Client: A phenylalanine on one of the target's helices sits against several side chains of my nanobody. The target is ApaG, a Co2+/Mg2+ efflux protein from Flavobacteriales.

Target sequence: MTTALNSGIIISVDSRYEEKFSNPIAKLYLFSYGIRIENKNEGAIQLISRYWKITDSNTHEREVKGEGVIGEKPIIKPGESYTYRSSCDFTTDMGKMSGYYVMKNLESGLNFNVEIPEFSLIVPYKLN

Starting nanobody: QVQLVESGGGLVQAGGSLRLSCTASGRISDNLIVAWFRQAPGKEREFLATVYFRDGSTYYMDSVKGRFTISRDKGKNTVYLQMDSLKPEDTAVYYCTAVFISRDFQEYWGQGTQVTVSS

Co-folded model of the target and the binder:
Amino acid sequence: MTTALNSGIIISVDSRYEEKFSNPIAKLYLFSYGIRIENKNEGAIQLISRYWKITDSNTHEREVKGEGVIGEKPIIKPGESYTYRSSCDFTTDMGKMSGYYVMKNLESGLNFNVEIPEFSLIVPYKLN
Amino acid sequence: QVQLVESGGGLVQAGGSLRLSCTASGRISDNLIVAWFRQAPGKEREFLATVYFRDGSTYYMDSVKGRFTISRDKGKNTVYLQMDSLKPEDTAVYYCTAVFISRDFQEYWGQGTQVTVSS
Repeated sequence: MTTALNSGIIISVDSRYEEKFSNPIAKLYLFSYGIRIENKNEGAIQLISRYWKITDSNTHEREVKGEGVIGEKPIIKPGESYTYRSSCDFTTDMGKMSGYYVMKNLESGLNFNVEIPEFSLIVPYKLN
Repeated sequence: QVQLVESGGGLVQAGGSLRLSCTASGRISDNLIVAWFRQAPGKEREFLATVYFRDGSTYYMDSVKGRFTISRDKGKNTVYLQMDSLKPEDTAVYYCTAVFISRDFQEYWGQGTQVTVSS
């Protein structure tokens, strides 16, 4: 699990290899990742959009940009958390993800970025 | 929201064949991976095989490779598990499950269908 604090927002990330849904022969390595976003600010925030940089171990890079997360633009009240899980596929057995969310301070109406800590996605048999 | 319904289970003699079906309904896309599992009484759930809906690629556990065949019919949102050369050890409740790539990660499960192989 990887955790970071940025602009009064705590982001925690956990990742998991989804062996039962992967197909190494077809070069499909599926990972899921869980995100917890905790609002330590005094005002409510809204998640507006996401940006991901996804790097495969064969040095292939790709970007994902999109509105919201999992089809939602959650409003996170002060002291509350929002949790979601999504997935990412790789053509090799390891890679990494990093990025940021665009958040909106609902009191000021101003947008701000919250960095997502880089995390690795590694098939367990590679770890030892 | 996605729902999975299995069918095709029943009683069969050893050496026989059976075809299971798993039909998906709801918010379906071709970024769907469908897997079959089974659970015999008193045992942990065992993964058997997967198919990726987009390209039809498949993966099998060694225990069933050569005897079981997974396939899909995109037009019917249906996955099949053809089971040949059945053994009493194949007796179990068979479950289909599905996940989507690059969407909300949620494992959708059917209620299961009983397969009983008599010796």

Consultant: That is target Phe21, contacted by binder Ile33, Thr97, Val99 and Glu107, numbering each chain sequentially. Nearby, CDR3 runs along the target strand spanning Arg85 to Asp89. Every structure and binding effect here is computed, not measured. We compare each design with the reference, meaning the best so far.

Client: Binder Tyr52 rests on target Leu28, and Thr58 has a backbone hydrogen bond to target Asn23. Does Tyr52Asp/Thr58Ile change the hold?

Consultant: Yes, the predicted hold weakens. Both contacts fade, although binder Arg54 gains a salt bridge with target Asp89. Aspartate probably covers a leucine poorly, but either substitution could be responsible.

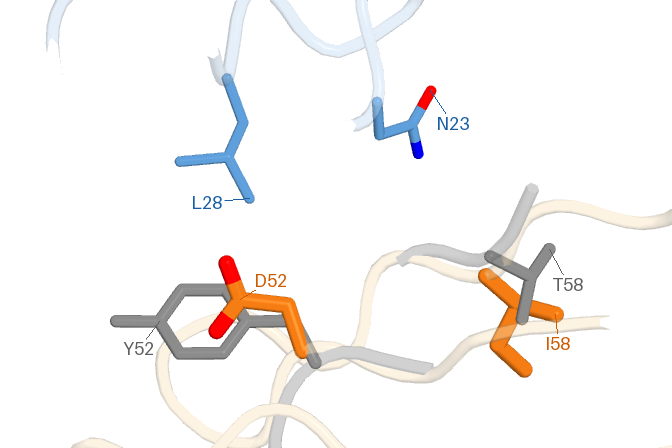
Tyr52Asp/Thr58Ile near target Asn23 and Leu28, with old side chains gray, new ones orange and target residues blue. In every panel, a dashed line is a polar contact in that particular model; the text follows the consensus of the predictions, so the two can differ.

Client: Binder Ile101 lies against target Leu30 and Asp89. Does Thr58Asp/Ile101Tyr, which also alters the Asn23 partner, bind more firmly than the reference?

Consultant: No, far less firmly by prediction, and no reliable binding arrangement emerges. Tyrosine may be too bulky there, or the added charge unwelcome.

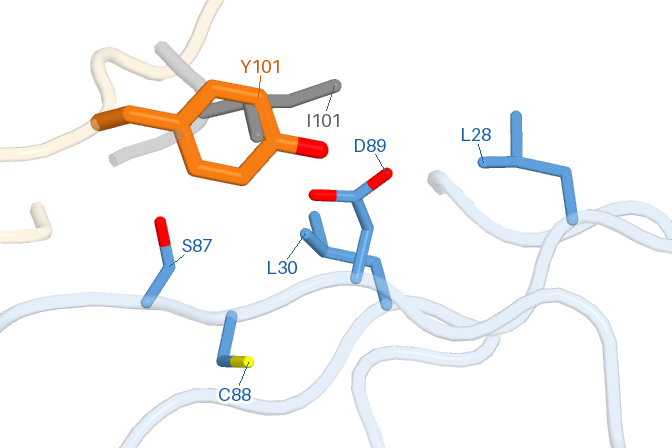
Ile101Tyr near target Leu30 and Asp89.

Client: Binder Ile33 touches target Phe21, while Ser57 grazes Asn23 and Ala26. Does Ile33Tyr/Ser57Pro help or harm?

Consultant: It greatly harms predicted binding, leaving the docking uncertain. Tyrosine might crowd Phe21, and proline might distort CDR2.

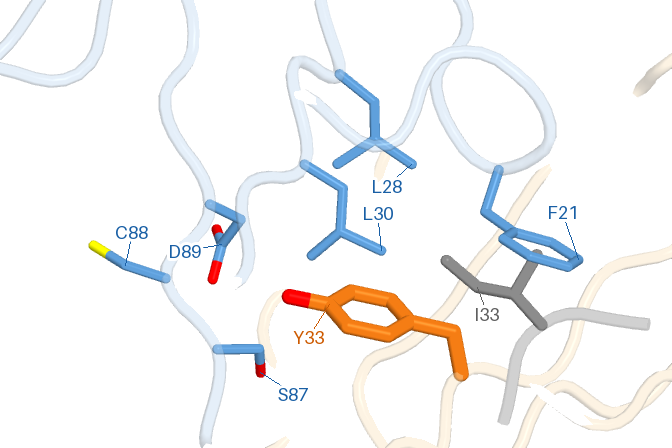
Ile33Tyr near target Phe21, Leu28 and Leu30.

Client: Binder Phe100 and Ser102 both have backbone hydrogen bonds to target Ser87. Is Phe100Ser/Ser102Glu tolerated?

Consultant: No, predicted affinity falls sharply, with no trustworthy complex to inspect. Even backbone bonds depend on side chains that let the loop settle, and either substitution could upset that.

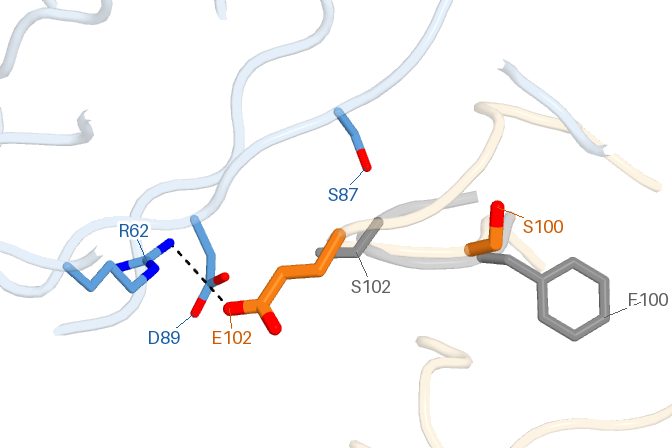
Phe100Ser/Ser102Glu near target Ser87 and Asp89.

Client: Binder Phe105 lies over target Glu18, Ser32, Arg85 and Ser86, pairing backbones with Arg85. With Tyr52 on Leu28, does Tyr52Phe/Phe105Tyr hold any differently?

Consultant: Not really, the prediction is about the same, so the start remains the reference. Phe52 touches target Phe21, Ser22, Asn23 and Leu28. Tyr105 keeps its contacts and adds a hydrogen bond to Glu18. Retaining both rings may matter more than where the hydroxyls sit.

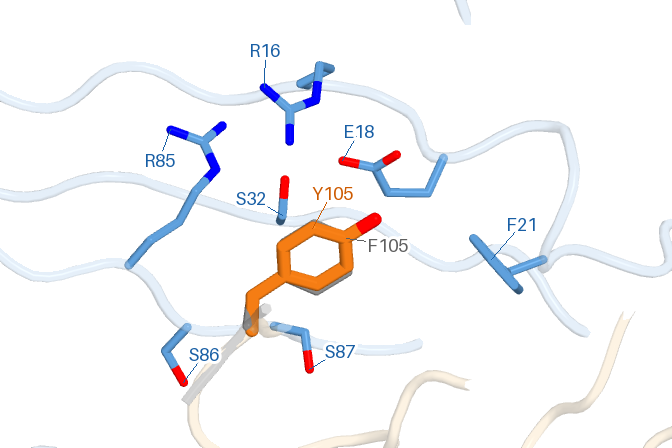
Phe105Tyr near target Glu18, Ser32, Arg85 and Ser86.

Client: Binder Thr50 only brushes target Lys20. Does Thr50Tyr/Phe105Thr, replacing that same ring at 105, bind more firmly?

Consultant: No, much less firmly in the prediction, and its placement is unresolved. Threonine probably cannot cover the surface a ring does, though extra bulk at 50 could also be responsible.

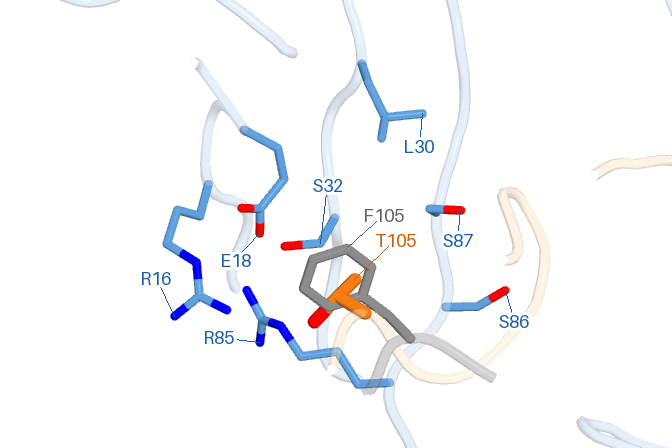
Phe105Thr near target Glu18, Ser32 and Arg85.

Client: Back at the binder positions bonded to target Ser87, does Phe100Tyr/Ser102Leu help or harm?

Consultant: It harms predicted binding, again without a dependable structure. Tyrosine is the milder change, so I suspect leucine lacks room beside the strand.

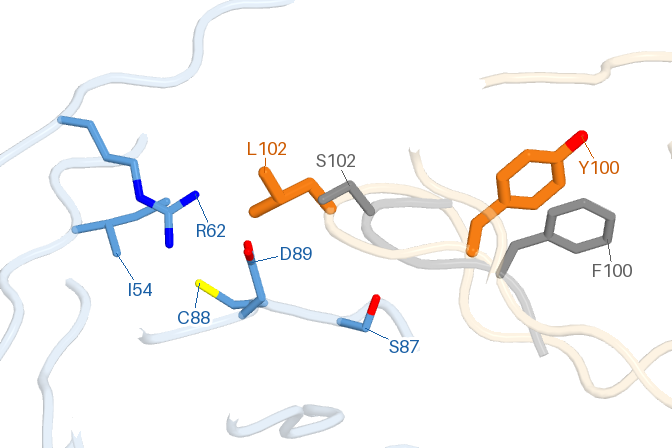
Phe100Tyr/Ser102Leu near target Ser87, Cys88 and Asp89.

Client: Is Ser102Gly alone tolerated at that Ser87 contact?

Consultant: Yes, and predicted affinity improves, making this the reference. Gly102 keeps the hydrogen bond and adds one directly between the two backbones. Losing the side chain probably lets CDR3 approach the strand more closely.

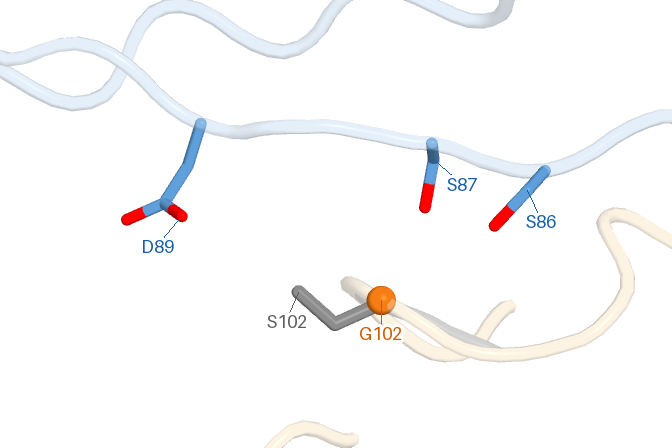
Ser102Gly near target Ser86, Ser87 and Asp89.

Client: Binder Arg103 has a backbone hydrogen bond to target Ser86. Does swapping in Arg103Ser change the hold?

Consultant: Yes, the modelled hold loosens. Serine retains that bond, so the contacts do not explain the loss.

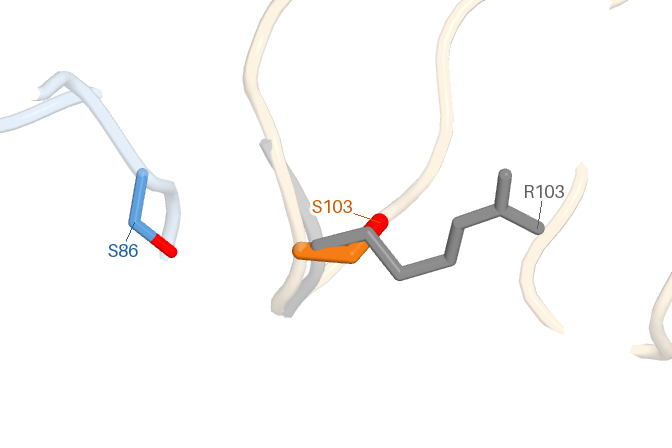
Arg103Ser beside target Ser86.

Client: Binder Thr50 skims target Lys20, and Gly102 pairs with Ser87. Does Thr50Val/Gly102Leu bind more firmly than the reference?

Consultant: No, it is predicted to bind far less firmly, with no credible docking. Valine is about the size of threonine, so leucine obstructing the backbone pairing seems the likelier cause.

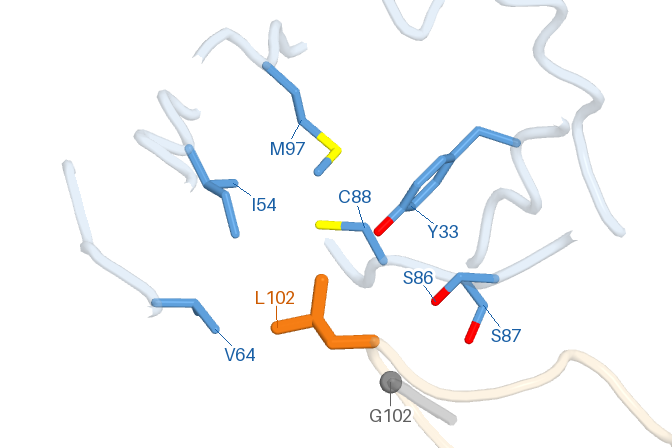
Gly102Leu near target Ser86, Ser87 and Cys88.

Client: Binder Thr97 contacts target Phe21, and Phe100 bonds to Ser87. Does Thr97Ile/Phe100Ile help or harm?

Consultant: It harms, according to the prediction. Ile97 still meets Phe21, but Ile100 scarcely reaches Ser87. Binder Glu107 is no longer close to the like charge of target Glu18, yet that apparently does not compensate. A branched side chain at 100 may shift the backbone.

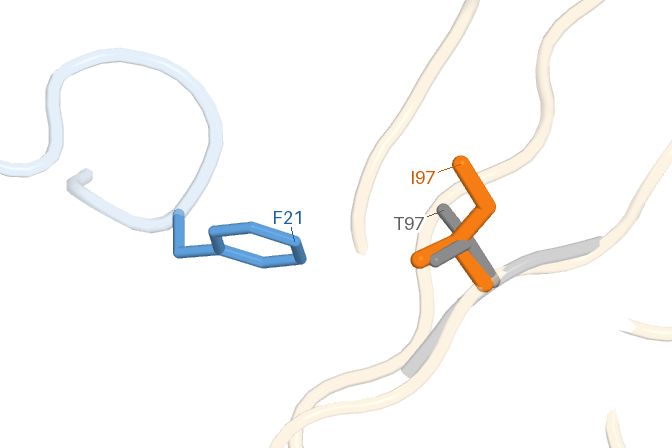
Thr97Ile beside target Phe21.

Client: Binder Ser29 has no lasting target contact, and Tyr52 sits on Leu28. Is Ser29Asp/Tyr52Trp tolerated?

Consultant: Yes, with better predicted affinity, so both join Gly102 in the reference. Trp52 hydrogen-bonds to the backbone of target Phe21 and touches Leu28 and Asp89, while binder Tyr59 picks up target Ile25. Asp29 makes no steady contact, so the larger ring with its NH donor is the likelier contributor, though it is not tested alone.

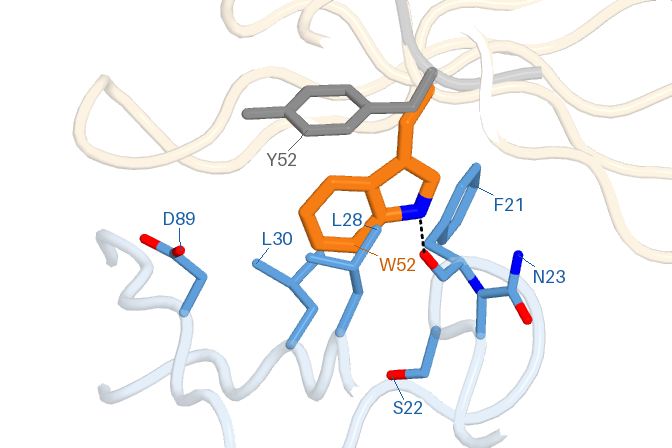
Tyr52Trp near target Phe21, Leu28 and Asp89.

Client: Binder Asp104 leans on target Ile70, and Phe100 still bonds to Ser87. Does Phe100Tyr/Asp104Glu hold any differently?

Consultant: Not really, computed binding is comparable and the reference stays. Both contacts persist, though Tyr59 leaves Ile25. Tyrosine appears acceptable at 100, adding to the suspicion of leucine at 102 earlier.

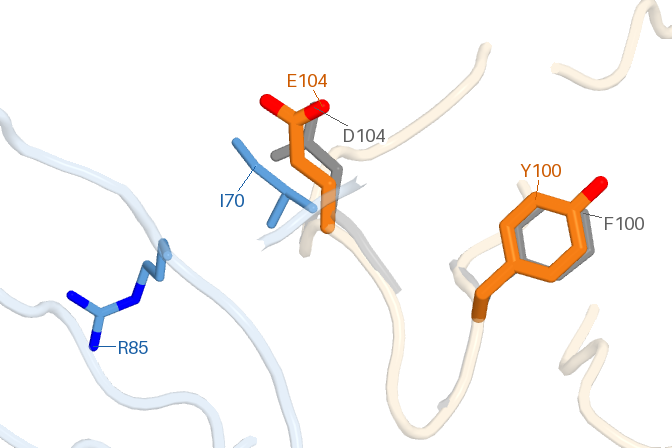
Phe100Tyr/Asp104Glu, with target Ile70 and Arg85.

Client: With Trp52 present, does Arg103Ser, at the Ser86 contact, give firmer binding?

Consultant: No, predicted binding is again weaker, with the backbone bond intact. The repeat suggests arginine contributes something else, perhaps through charge or loop shape.

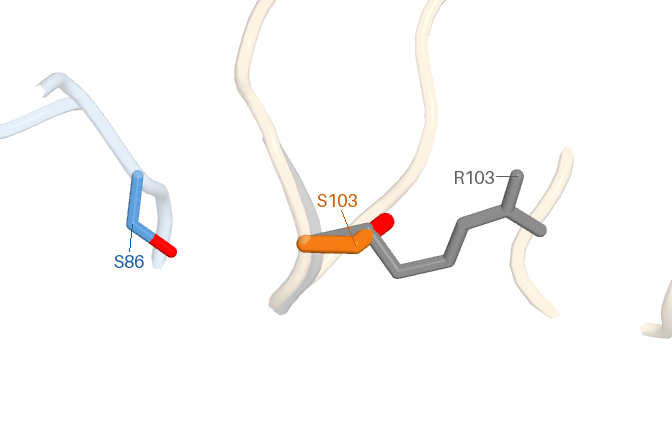
Arg103Ser next to target Ser86.

Client: Binder Asp55 just grazes target Leu28, and Asp104 contacts Ile70. Does Asp55Asn/Asp104Glu help or harm?

Consultant: It helps predicted binding, and both substitutions enter the reference. Their own contacts are unchanged, but binder Ser57 gains a hydrogen bond to target Asn23 while Tyr59 loses Ile25. Glu104 brings no net gain alongside Tyr100, so removing the charge at 55 may be what counts, though neither is isolated.

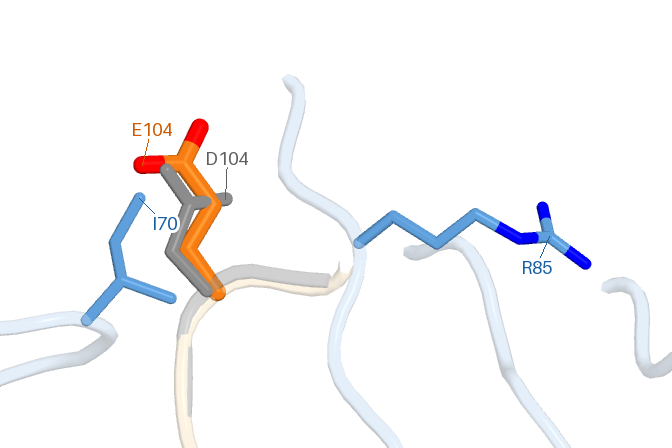
Asp104Glu near target Ile70 and Arg85.

Client: Binder Trp52 bonds to target Phe21 and touches it, Leu28 and Asp89, while Arg54 forms a salt bridge with Asp89. Is Trp52Phe/Arg54Asn tolerated?

Consultant: No, predicted affinity drops steeply. Phe52 touches Ser22, Asn23 and Leu28 but has no donor for the Phe21 backbone, and Asn54 finds no steady partner. Binder Ala35 loses Phe21 and Ser57 its bond to Asn23, although Tyr59 regains Ile25. Losing the tryptophan bond and the salt bridge together probably loosens CDR2.

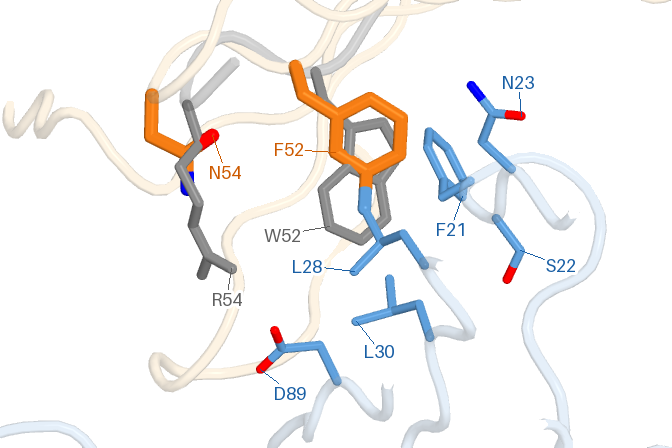
Trp52Phe/Arg54Asn near target Phe21, Leu28 and Asp89.

Client: Which design comes out best overall?

Consultant: The one carrying Ser29Asp/Tyr52Trp/Asp55Asn/Ser102Gly/Asp104Glu. It is predicted to bind far better than the start, with a confidently modelled interface.

Final nanobody: QVQLVESGGGLVQAGGSLRLSCTASGRIDDNLIVAWFRQAPGKEREFLATVWFRNGSTYYMDSVKGRFTISRDKGKNTVYLQMDSLKPEDTAVYYCTAVFIGREFQEYWGQGTQVTVSS

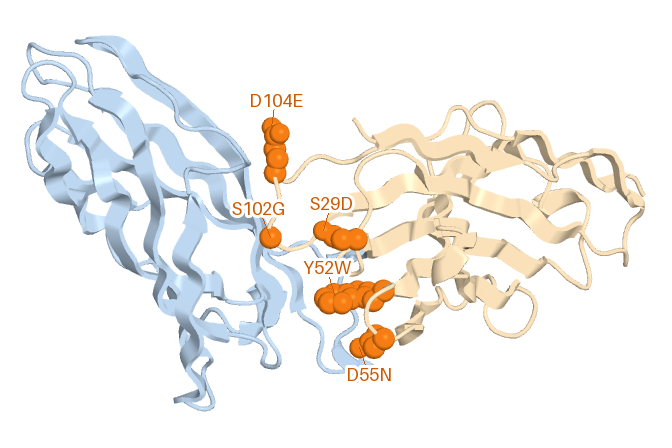
The final complex, with the target pale blue, the binder pale orange and side chains that differ from the start as orange spheres.

Client: What does this target want from a binder?

Consultant: The predictions favor a CDR3 that lies close along target Arg85 to Ser87. That means glycine at binder position 102, arginine at 103, and phenylalanine or tyrosine at 100 and 105, with Ile101 against target Leu30 and Asp89.

Around target Phe21, they favor the compact binder residues Ile33, Ala35, Thr97 and Val99, plus Trp52 to supply both a broad ring and a hydrogen bond. The best model also pairs binder Arg54 with target Asp89, Glu107 with Lys20, and Ser57 and Thr58 with Asn23.

They disfavor serine at binder 103 and anything large at 102. Non-aromatic residues at 52, 100 or 105 and tyrosine at 33, 50 or 101 also look risky, though that evidence comes from paired substitutions.